The target is the sigma subunit of an AP complex from Triparma, one of the adaptor complexes that sort membrane proteins into transport vesicles.

Target sequence: MIKAVLIINNHGLPRLQKYFSPLPPSHTPPTLTRHIFNSIASRPDSFCNYLNLHIEDWGDVKLIYRHYATLYFVFAVDSQESDLGILDLIQVFVESLDKCFCNVCELDLIFHSDKVHYVLDEIVSGGMVLETNISMVLESVREQGKLGKSSLRMGEGKQNDVYRR

The binder is a 122-residue nanobody, numbered sequentially rather than by an antibody scheme.

Starting sequence: EVQLQASGGGFVQPGGSLRLSCAASGSTLSNYSVGWFRQAPGKEREFVSAISAGDPSKSYYADSVKGRFTISRDNSKNTVYLQMNSLRAEDTATYYCAPINQYYDLDGLKYWGQGTQVTVSS

Predicted complex (target, then binder):
């Protein structure tokens, strides 16, 4: 089972967080993100892209991750998930985002967090892999975008709301 | 941790131009995504523009400034700029630059420093 998916910048700030299991009672989203980041950011890029980590109330989990310039893509998974399978899934996710945003960057994740969540939801549902075909993912995102444009929306979203806590 | 300082404000007539600068002390600014924000007296702070960390950079604009303002980055000078053209009276505000975070600390402008005043009047 996939327990969580995170995108974290080089400074430990979350850019995407999706939880498929309840957060441990000892953590909030900021404290869990910091713990995960501290565990992976000190490792040289030449090390294995996974480590075992004990998270209170989650037990032993594997953190499987890739570092793409300014962003860490992190999957927290149990022992039932294949390490190579999750690394391939990270690549599907990154390539799907990269094609959606034409060379995806940190700001794309901040300004279009809804679209980023749509892409993830096409790939992972309920902690299980749903789709790995990038073309199918992209078609779904384009159709969702048409529905979103036909819906009533606040203008540029809410003024000043894009950077709210 | 990082402190950013905005400068380059002033008085300008409607239709005029100004270029604001955002500089950091003690840190490499190219490692940060940077936003410009403004606050008019008696109003809440609003987003103006942002530029991503890294190279190449991407830029974002509020609809109210799109087409008139241009954000840019000069890594050799460790500086982010906001070129403001076709200025209007409603652009009158104190302008701030700050690192982009998912959670802003809005209390006391902890990461914003002193702003730079832009006044657009005839």
């Amino acid at each position: 089972m996939i327990k969580a998916v995170l995108i974290i910048n080089n400074h430990g700030l979350p850019r995407l967080q999706k939880y498929f299991s309840p957060l441990p009672p000892s953590h909030t989203p900021p404290t869990l993100t910091r713990h995960i980041f501290n565990s992976i950011a000190s490792r040289p890029d030449s090390f294995c892209n996974y480590l075992n980590l004990h998270i209170e109330d989650w037990g032993d989990v594997k953190l499987i991750y890739r570092h793409y310039a300014t962003l860490y893509f992190v999957f927290a998974v149990d022992s039932q998930e294949s390490d190579l399978g999750i690394l391939d899934l990270i690549q599907v996710f990154v390539e799907s985002l990269d094609k959606c945003f034409c060379n995806v960057c940190e700001l794309d994740l901040i300004f279009h967090s809804d679209k980023v969540h749509y892409v993830l939801d096409e790939i992972v549902s309920g902690g299980m892999v749903l789709e790995t075909n990038i073309s199918m993912v992209l078609e779904s995102v384009r159709e969702q975008g048409k529905l979103g444009k036909s819906s009533l929306r606040m203008g540029e979203g809410k003024q000043n709301d894009v950077y709210r806590r | 941790e990082v402190q950013l300082q905005a400068s380059g404000g002033g008085f300008v007539q409607p239709g005029g131009s100004l270029r604001l600068s955002c500089a950091a002390s003690g840190s490499t600014l190219s490692n940060y995504s940077v936003g410009w924000f403004r606050q008019a007296p008696g109003k809440e702070r609003e987003f103006v523009s942002a530029i991503s960390a890294g190279d190449p950079s991407k830029s974002y604009y509020a609809d109210s400034v799109k087409g008139r303002f241009t954000i840019s980055r000069d890594n050799s000078k460790n500086t982010v700029y906001l070129q403001m053209n076709s200025l209007r009276a409603e652009d009158t505000a104190t302008y701030y630059c700050a690192p982009i975070n998912q959670y802003y600390d809005l209390d006391g402008l902890k990461y914003w420093g002193q702003g730079t005043q832009v006044t657009v009047s005839s």

The site on the target includes a helical stretch with E106, L107, D108 and F111, a neighbouring loop with C102, N103 and C105, and a strand-and-loop segment running from N9 to R15. Nothing here is measured in a lab: every structure and outcome is a computed prediction.

At the start, the nanobody's CDR2 and nearby framework cover target L107 and F111, its K58 forms a salt bridge with target D108, and CDR3 lies along target L13, P14 and R15. Each variant is compared with the parent sequence, the best design up to that point.

## Position 33 and CDR3

Do S33N, I100L, Y104R and D105N improve or worsen predicted binding? They improve it, and this variant becomes the parent sequence.

N33 keeps serine's hydrogen bond to target E106, and L100 keeps the backbone bond to target R15. R104 rests against target P14, where tyrosine only grazed the target's tail, while position 105 stays free. The nanobody resettles, giving up some CDR1 and CDR2 contacts but adding backbone hydrogen bonds from its N101 and Y103 to target N9 and R15. A better-seated CDR3 may explain the gain, though no single mutation can claim it.

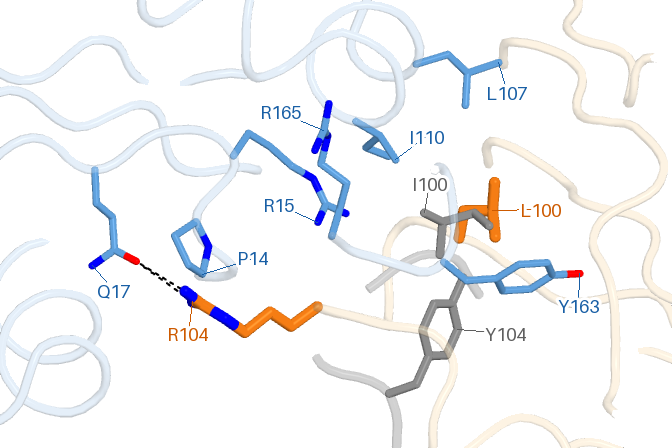
I100L and Y104R near target P14, R15 and L107, with old side chains gray, new ones orange and target residues blue. These views use one predicted model apiece and draw its polar contacts as dashes; only those that persist from model to model count as bonds in the text.

## Trading tyrosine and arginine

Do S57A, Y103R, R104Y and L106I make this a weaker binder? Yes, it is predicted to be weaker.

R103 lies against target L13 and R165 but lacks the backbone bond to R15, and Y104 leaves target P14. I106 reaches target R164, and position 57 stays clear. The contacts CDR3 finds on the tail seem a poor trade.

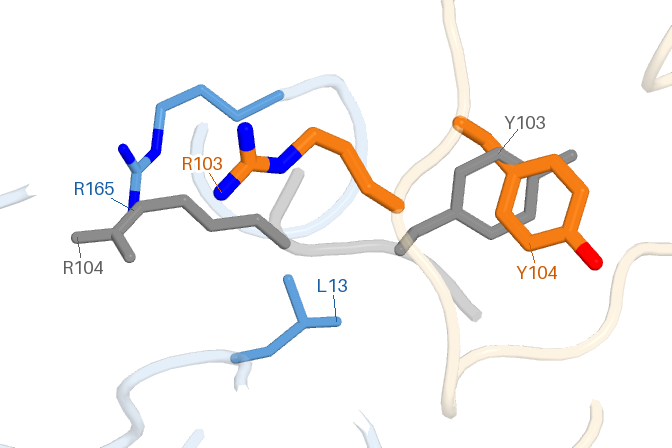
R104Y and Y103R near target L13 and R165, with the old binder laid onto the new pose.

## Aspartate at 33, glycine at 103

Should you prioritize N33D, I51T, Y103G and N105Q? No, predicted binding falls.

D33 replaces a hydrogen bond to target E106 with a negative charge beside that glutamate, a likely repulsion. G103 loses the backbone bond to target R15, and binder R104 slips off target P14. Positions 51 and 105 remain marginal.

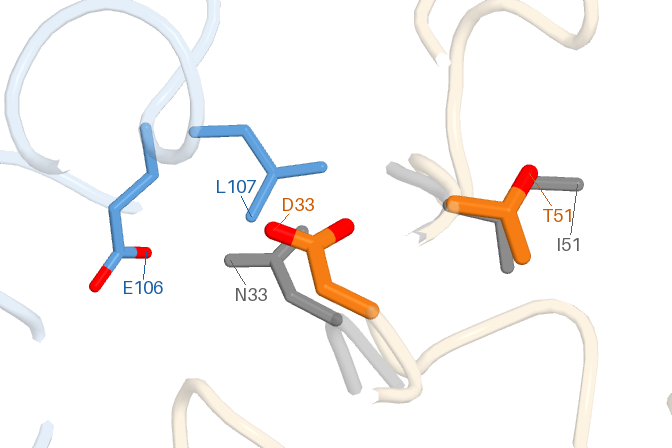
N33D and I51T beside target E106 and L107.

## Histidine at 58

What do S52V, K58H, N101V and L106Y do to predicted binding? They worsen it sharply, leaving no reliable binding position.

In the parent sequence, K58 pairs with target D108 and donates hydrogen bonds to the backbone of target F101 and C102. Histidine is shorter and mostly uncharged, so it probably cannot do both jobs. The other mutations may contribute, including the branched valine beside target L107.

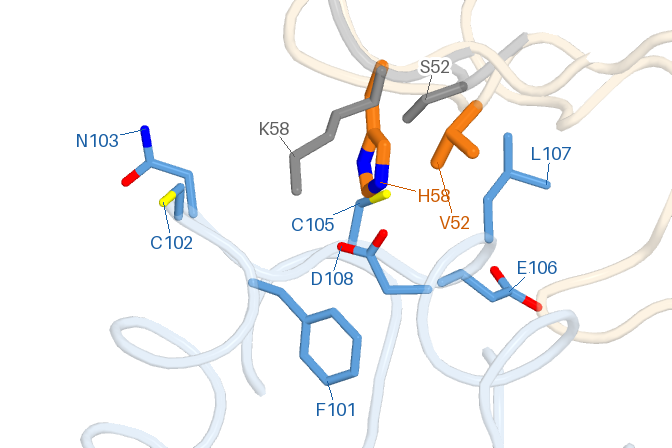
K58H and S52V laid onto the earlier pose, near target F101, C102, L107 and D108.

## Proline at 51

Is the binder weaker with I51P, S52N, L100V and R104S? Yes, far weaker in the prediction, which cannot place it with confidence.

I51 hardly meets the target, but proline removes a backbone NH and could distort the strand that holds position 52 against target L107. Serine at 104 also offers little of arginine's long surface to target P14.

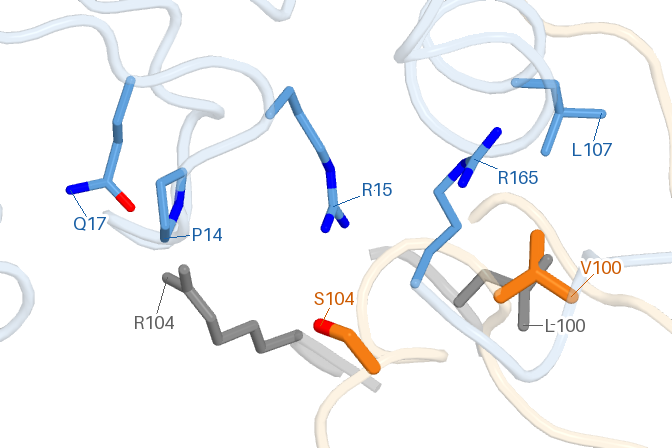
R104S and L100V laid onto the earlier pose, near target P14, R15 and L107.

## A more hydrophobic CDR3

Are L100M, Y103F, R104L and L106I worth prioritizing? No, expected binding drops steeply.

M100 touches target L107, but positions 100 and 103 both lose their backbone bonds to target R15, and L104 no longer covers P14. I106 stays out of contact. Side chains can evidently alter where the backbone sits, and the extra hydrophobic contact does not appear to compensate.

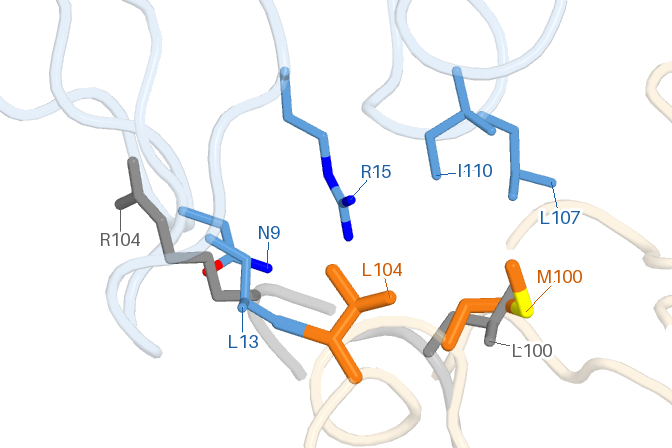
R104L and L100M near target L13, R15 and L107, with the old binder laid onto the new pose.

## Prolines in CDR2 and CDR3

Do I51P, S52P, Y103T and L106P help or hurt? They hurt predicted binding badly, and no convincing complex forms.

Consecutive prolines restrict the backbone where S52 met target L107. T103 changes a residue bonded to target R15, and P106 may constrain CDR3 even though leucine there had no lasting contact.

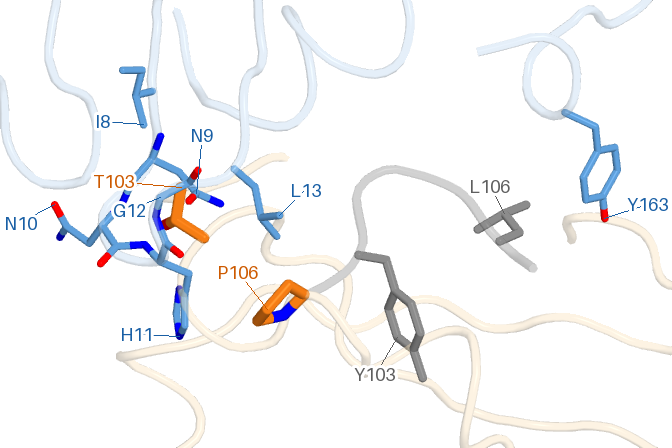
Y103T and L106P laid onto the earlier pose, near target N9, H11 and L13.

## Phenylalanines at 100 and 103

Do I51P, S52P, L100F and Y103F weaken binding? Yes, the predicted loss is large, with no dependable pose.

The same proline pair now accompanies changes to the residues whose backbones bond to target R15. Distorted CDR2 could be enough, so this variant says little about phenylalanine itself.

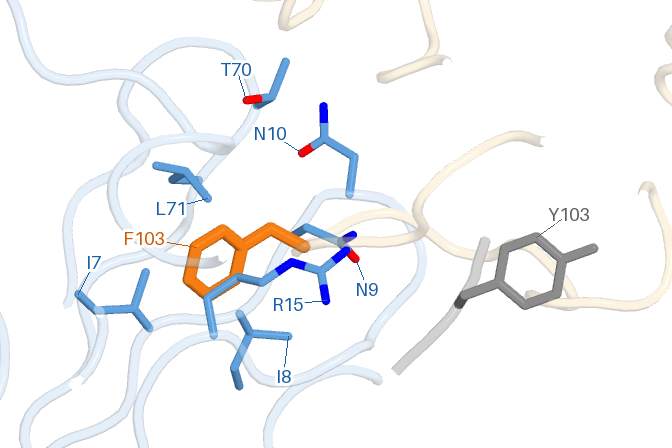
Y103F laid onto the earlier pose, near target N9, R15 and T70.

## Charges at 53 and 101

Should L29I, A53R and N101D go on the list to make? Yes, predicted binding rises, and all three carry forward.

R53 reaches target T70, which alanine did not, plausibly widening the interface. I29 stays away from the target. D101 keeps the backbone bond to target N9 but brings its charge near target E106. The design tolerates that here, which does not show that aspartate helps.

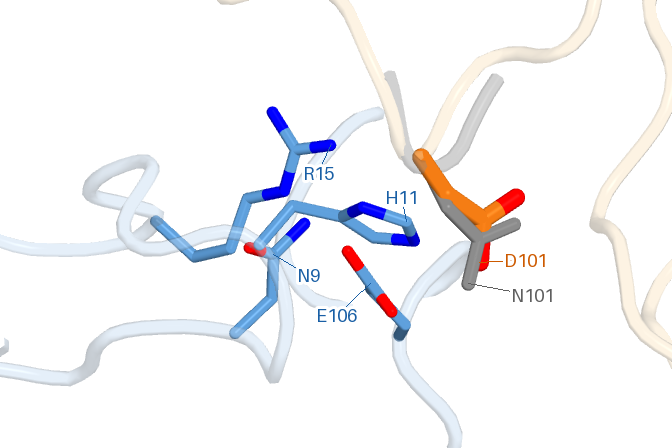
N101D near target N9, H11, R15 and E106.

## Histidine at 33

Is predicted binding better or worse with N33H, S52N and R53I? Much worse, and the nanobody's placement becomes uncertain.

N33 and S52 both sat against target L107, so larger side chains may crowd it and disturb the bond to target E106. I53 also removes the arginine that reached target T70.

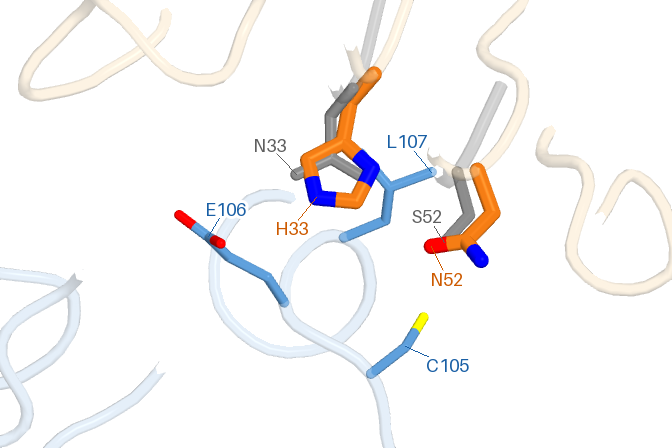
N33H and S52N beside target C105, E106 and L107.

## Phenylalanine at 58

Do K58F, L100V, R104F and N105M make a weaker binder? Yes, much weaker by prediction, without a credible docked structure.

Phenylalanine can supply neither lysine's salt bridge to target D108 nor its hydrogen bonds to the adjacent loop. That is a likely cost, although the CDR3 residues meeting target R15 and P14 change too.

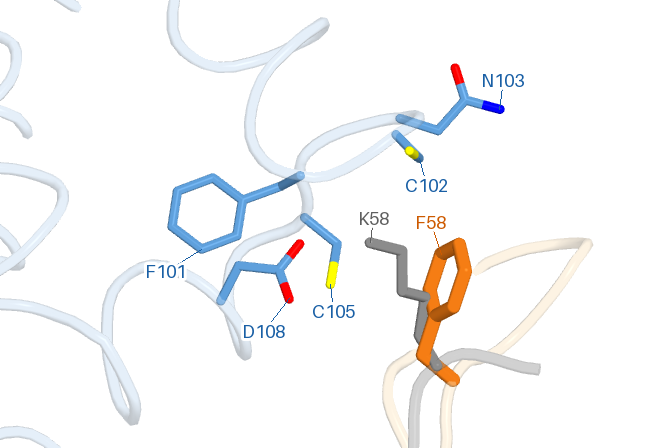
K58F laid onto the earlier pose, near target F101, C102 and D108.

## Tyrosine at 100

Do I51V, L100Y and Y103F deserve priority? No, modelled binding falls.

Y100 settles against target I110 and F111, while F103 only brushes L13 and R15. Neither retains its backbone bond to target R15. V51 remains peripheral, and binder A50 leaves target L107. Again, hydrophobic contact seems not to repay the lost hydrogen bonds.

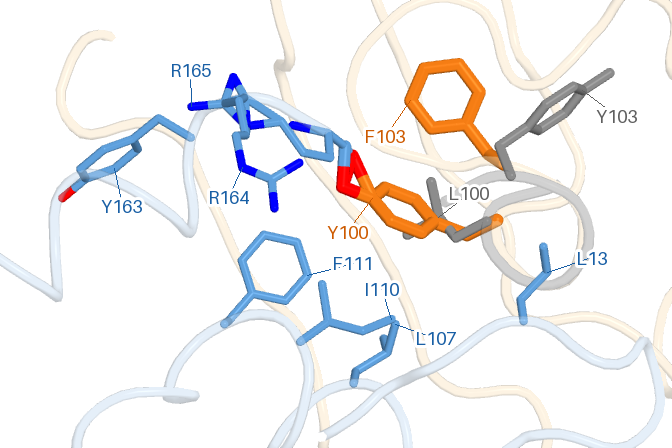
L100Y and Y103F near target L13, L107, I110 and F111.

## Aromatics along CDR3

How do S52N, D101Y, R104Y and N105F affect predicted binding? They worsen it greatly, and no trustworthy pose emerges.

The rings replace polar residues, including those meeting target N9 and P14, and may not fit the loop's earlier path. N52 could also crowd target L107, so the cause stays open.

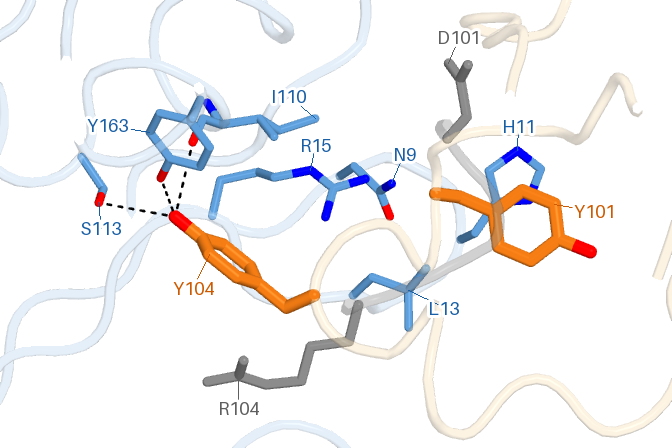
R104Y and D101Y near target N9, H11, L13 and R15.

## Alanine at 33

Is binding weaker with N33A, R104Y, N105D and L106I? Yes, it is predicted to be far weaker.

A33 cannot hydrogen-bond to target E106. CDR3 rearranges: Y104 bonds through its backbone to target R15 and covers E106, L107 and I110, while D105 meets target L13 and I106 meets target F111. Meanwhile binder A50 and S52 lose their hold on the helix. CDR3's new contacts seem to come at CDR2's expense.

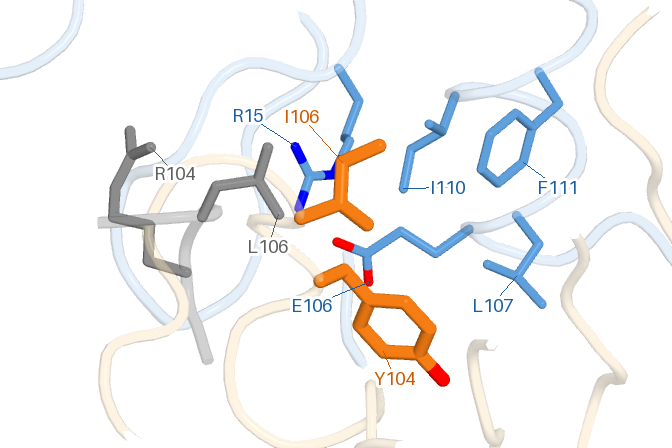
R104Y and L106I near target R15, L107 and F111, with the old binder laid onto the new pose.

## Moving the CDR1 tyrosine

Would you prioritize Y32Q, N33Y, Y103L and N105I? No, computed binding falls a long way, and the pose is unresolved.

Y32 only skimmed target H11, but tyrosine at 33 puts a large ring where asparagine fitted against target E106 and L107. Crowding is plausible, as is disruption of the bond from position 103 to target R15.

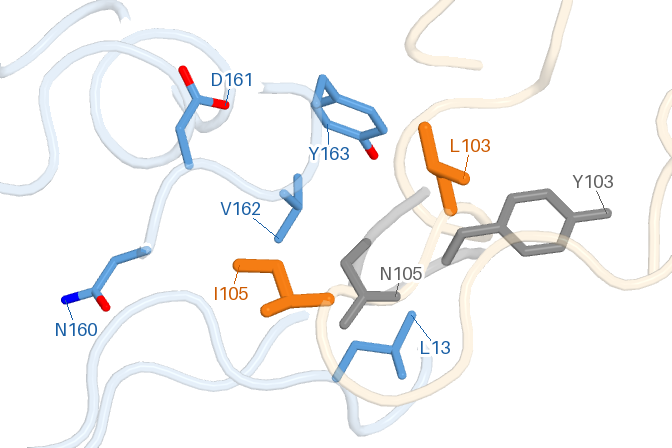
N105I and Y103L laid onto the earlier pose, near target L13 and Y163.

## Position 102 and its surroundings

Do D55S, Q102L, D107G and G108E improve or worsen predicted binding? They improve it, giving a new parent sequence.

L102 lies against target H11 as glutamine did, offering the ring a more hydrophobic partner. The other mutated positions have no lasting target contact before or after. As the nanobody adjusts, its L100 gains target L107 and its Y60 bonds to the backbone of target D108, while A50, K58 and Y60 shed some packing. The contacts do not reveal which mutation matters.

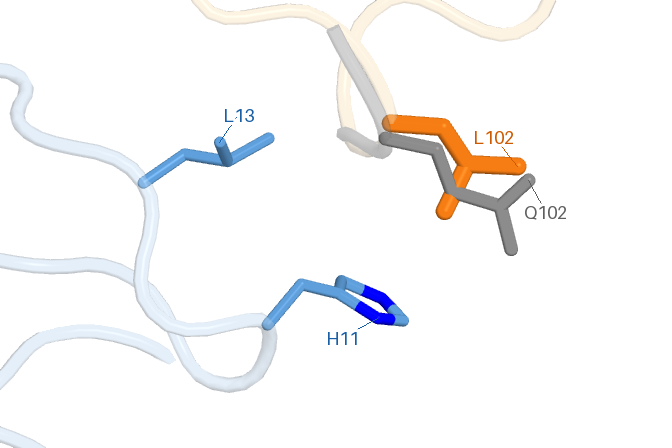
Q102L beside target H11 and L13.

## Proline at 104

Do N33S, P56N, D101N and R104P weaken the binder? Yes, severely in the prediction, with no well-defined complex.

S33 and N101 both appeared in earlier designs that docked, and P56 had no stable target contact. Suspicion therefore falls on P104, which replaces the arginine against target P14 and restricts CDR3's backbone, though it is not tested alone.

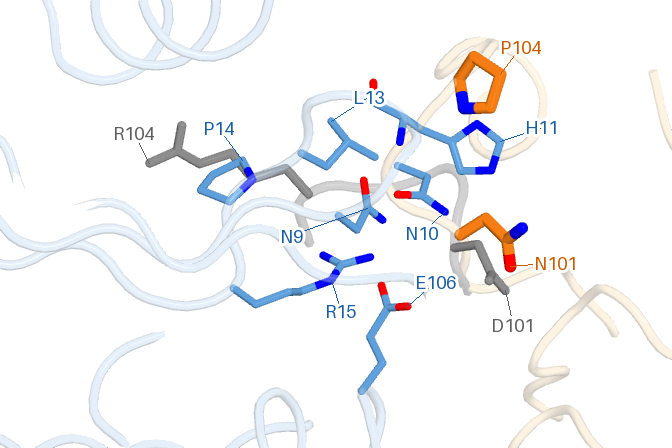
R104P and D101N laid onto the earlier pose, near target N9, P14 and R15.

## What this target wants

The best design combines S33N, I100L, Y104R and D105N with L29I, A53R and N101D, then D55S, Q102L, D107G and G108E. Its interface is confidently modelled, and its predicted binding is far better than at the start.

Final sequence: EVQLQASGGGFVQPGGSLRLSCAASGSTISNYNVGWFRQAPGKEREFVSAISRGSPSKSYYADSVKGRFTISRDNSKNTVYLQMNSLRAEDTATYYCAPLDLYRNLGELKYWGQGTQVTVSS

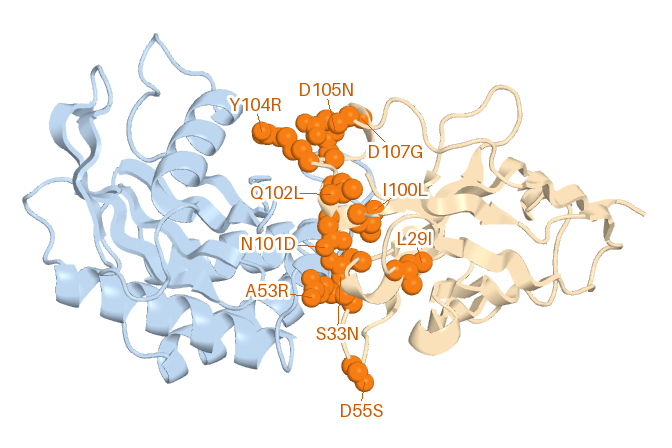
The final complex, with the target pale blue, the binder pale orange and side chains that differ from the start as orange spheres.

The predictions favor covering target L107 and F111 with binder F47, Y60 and L100, alongside compact side chains at 33, 50 and 52. They favor a long, positive lysine at 58 for target D108 and the backbone of F101 to N103, with Y60 also hydrogen-bonding to D108. At the edge, R53 reaches target T70.

In CDR3, they favor a backbone positioned to bond to target R15 through L100 and Y103, and to target N9 through D101. Leucine at 102 covers target H11, and arginine at 104 covers target P14.

They disfavor prolines at 51, 52 and 104, bulky or acidic residues at 33, replacing K58, and hydrophobic additions that pull CDR3 away from target R15. Because mutations always come in groups, these preferences are inferences from recurring patterns.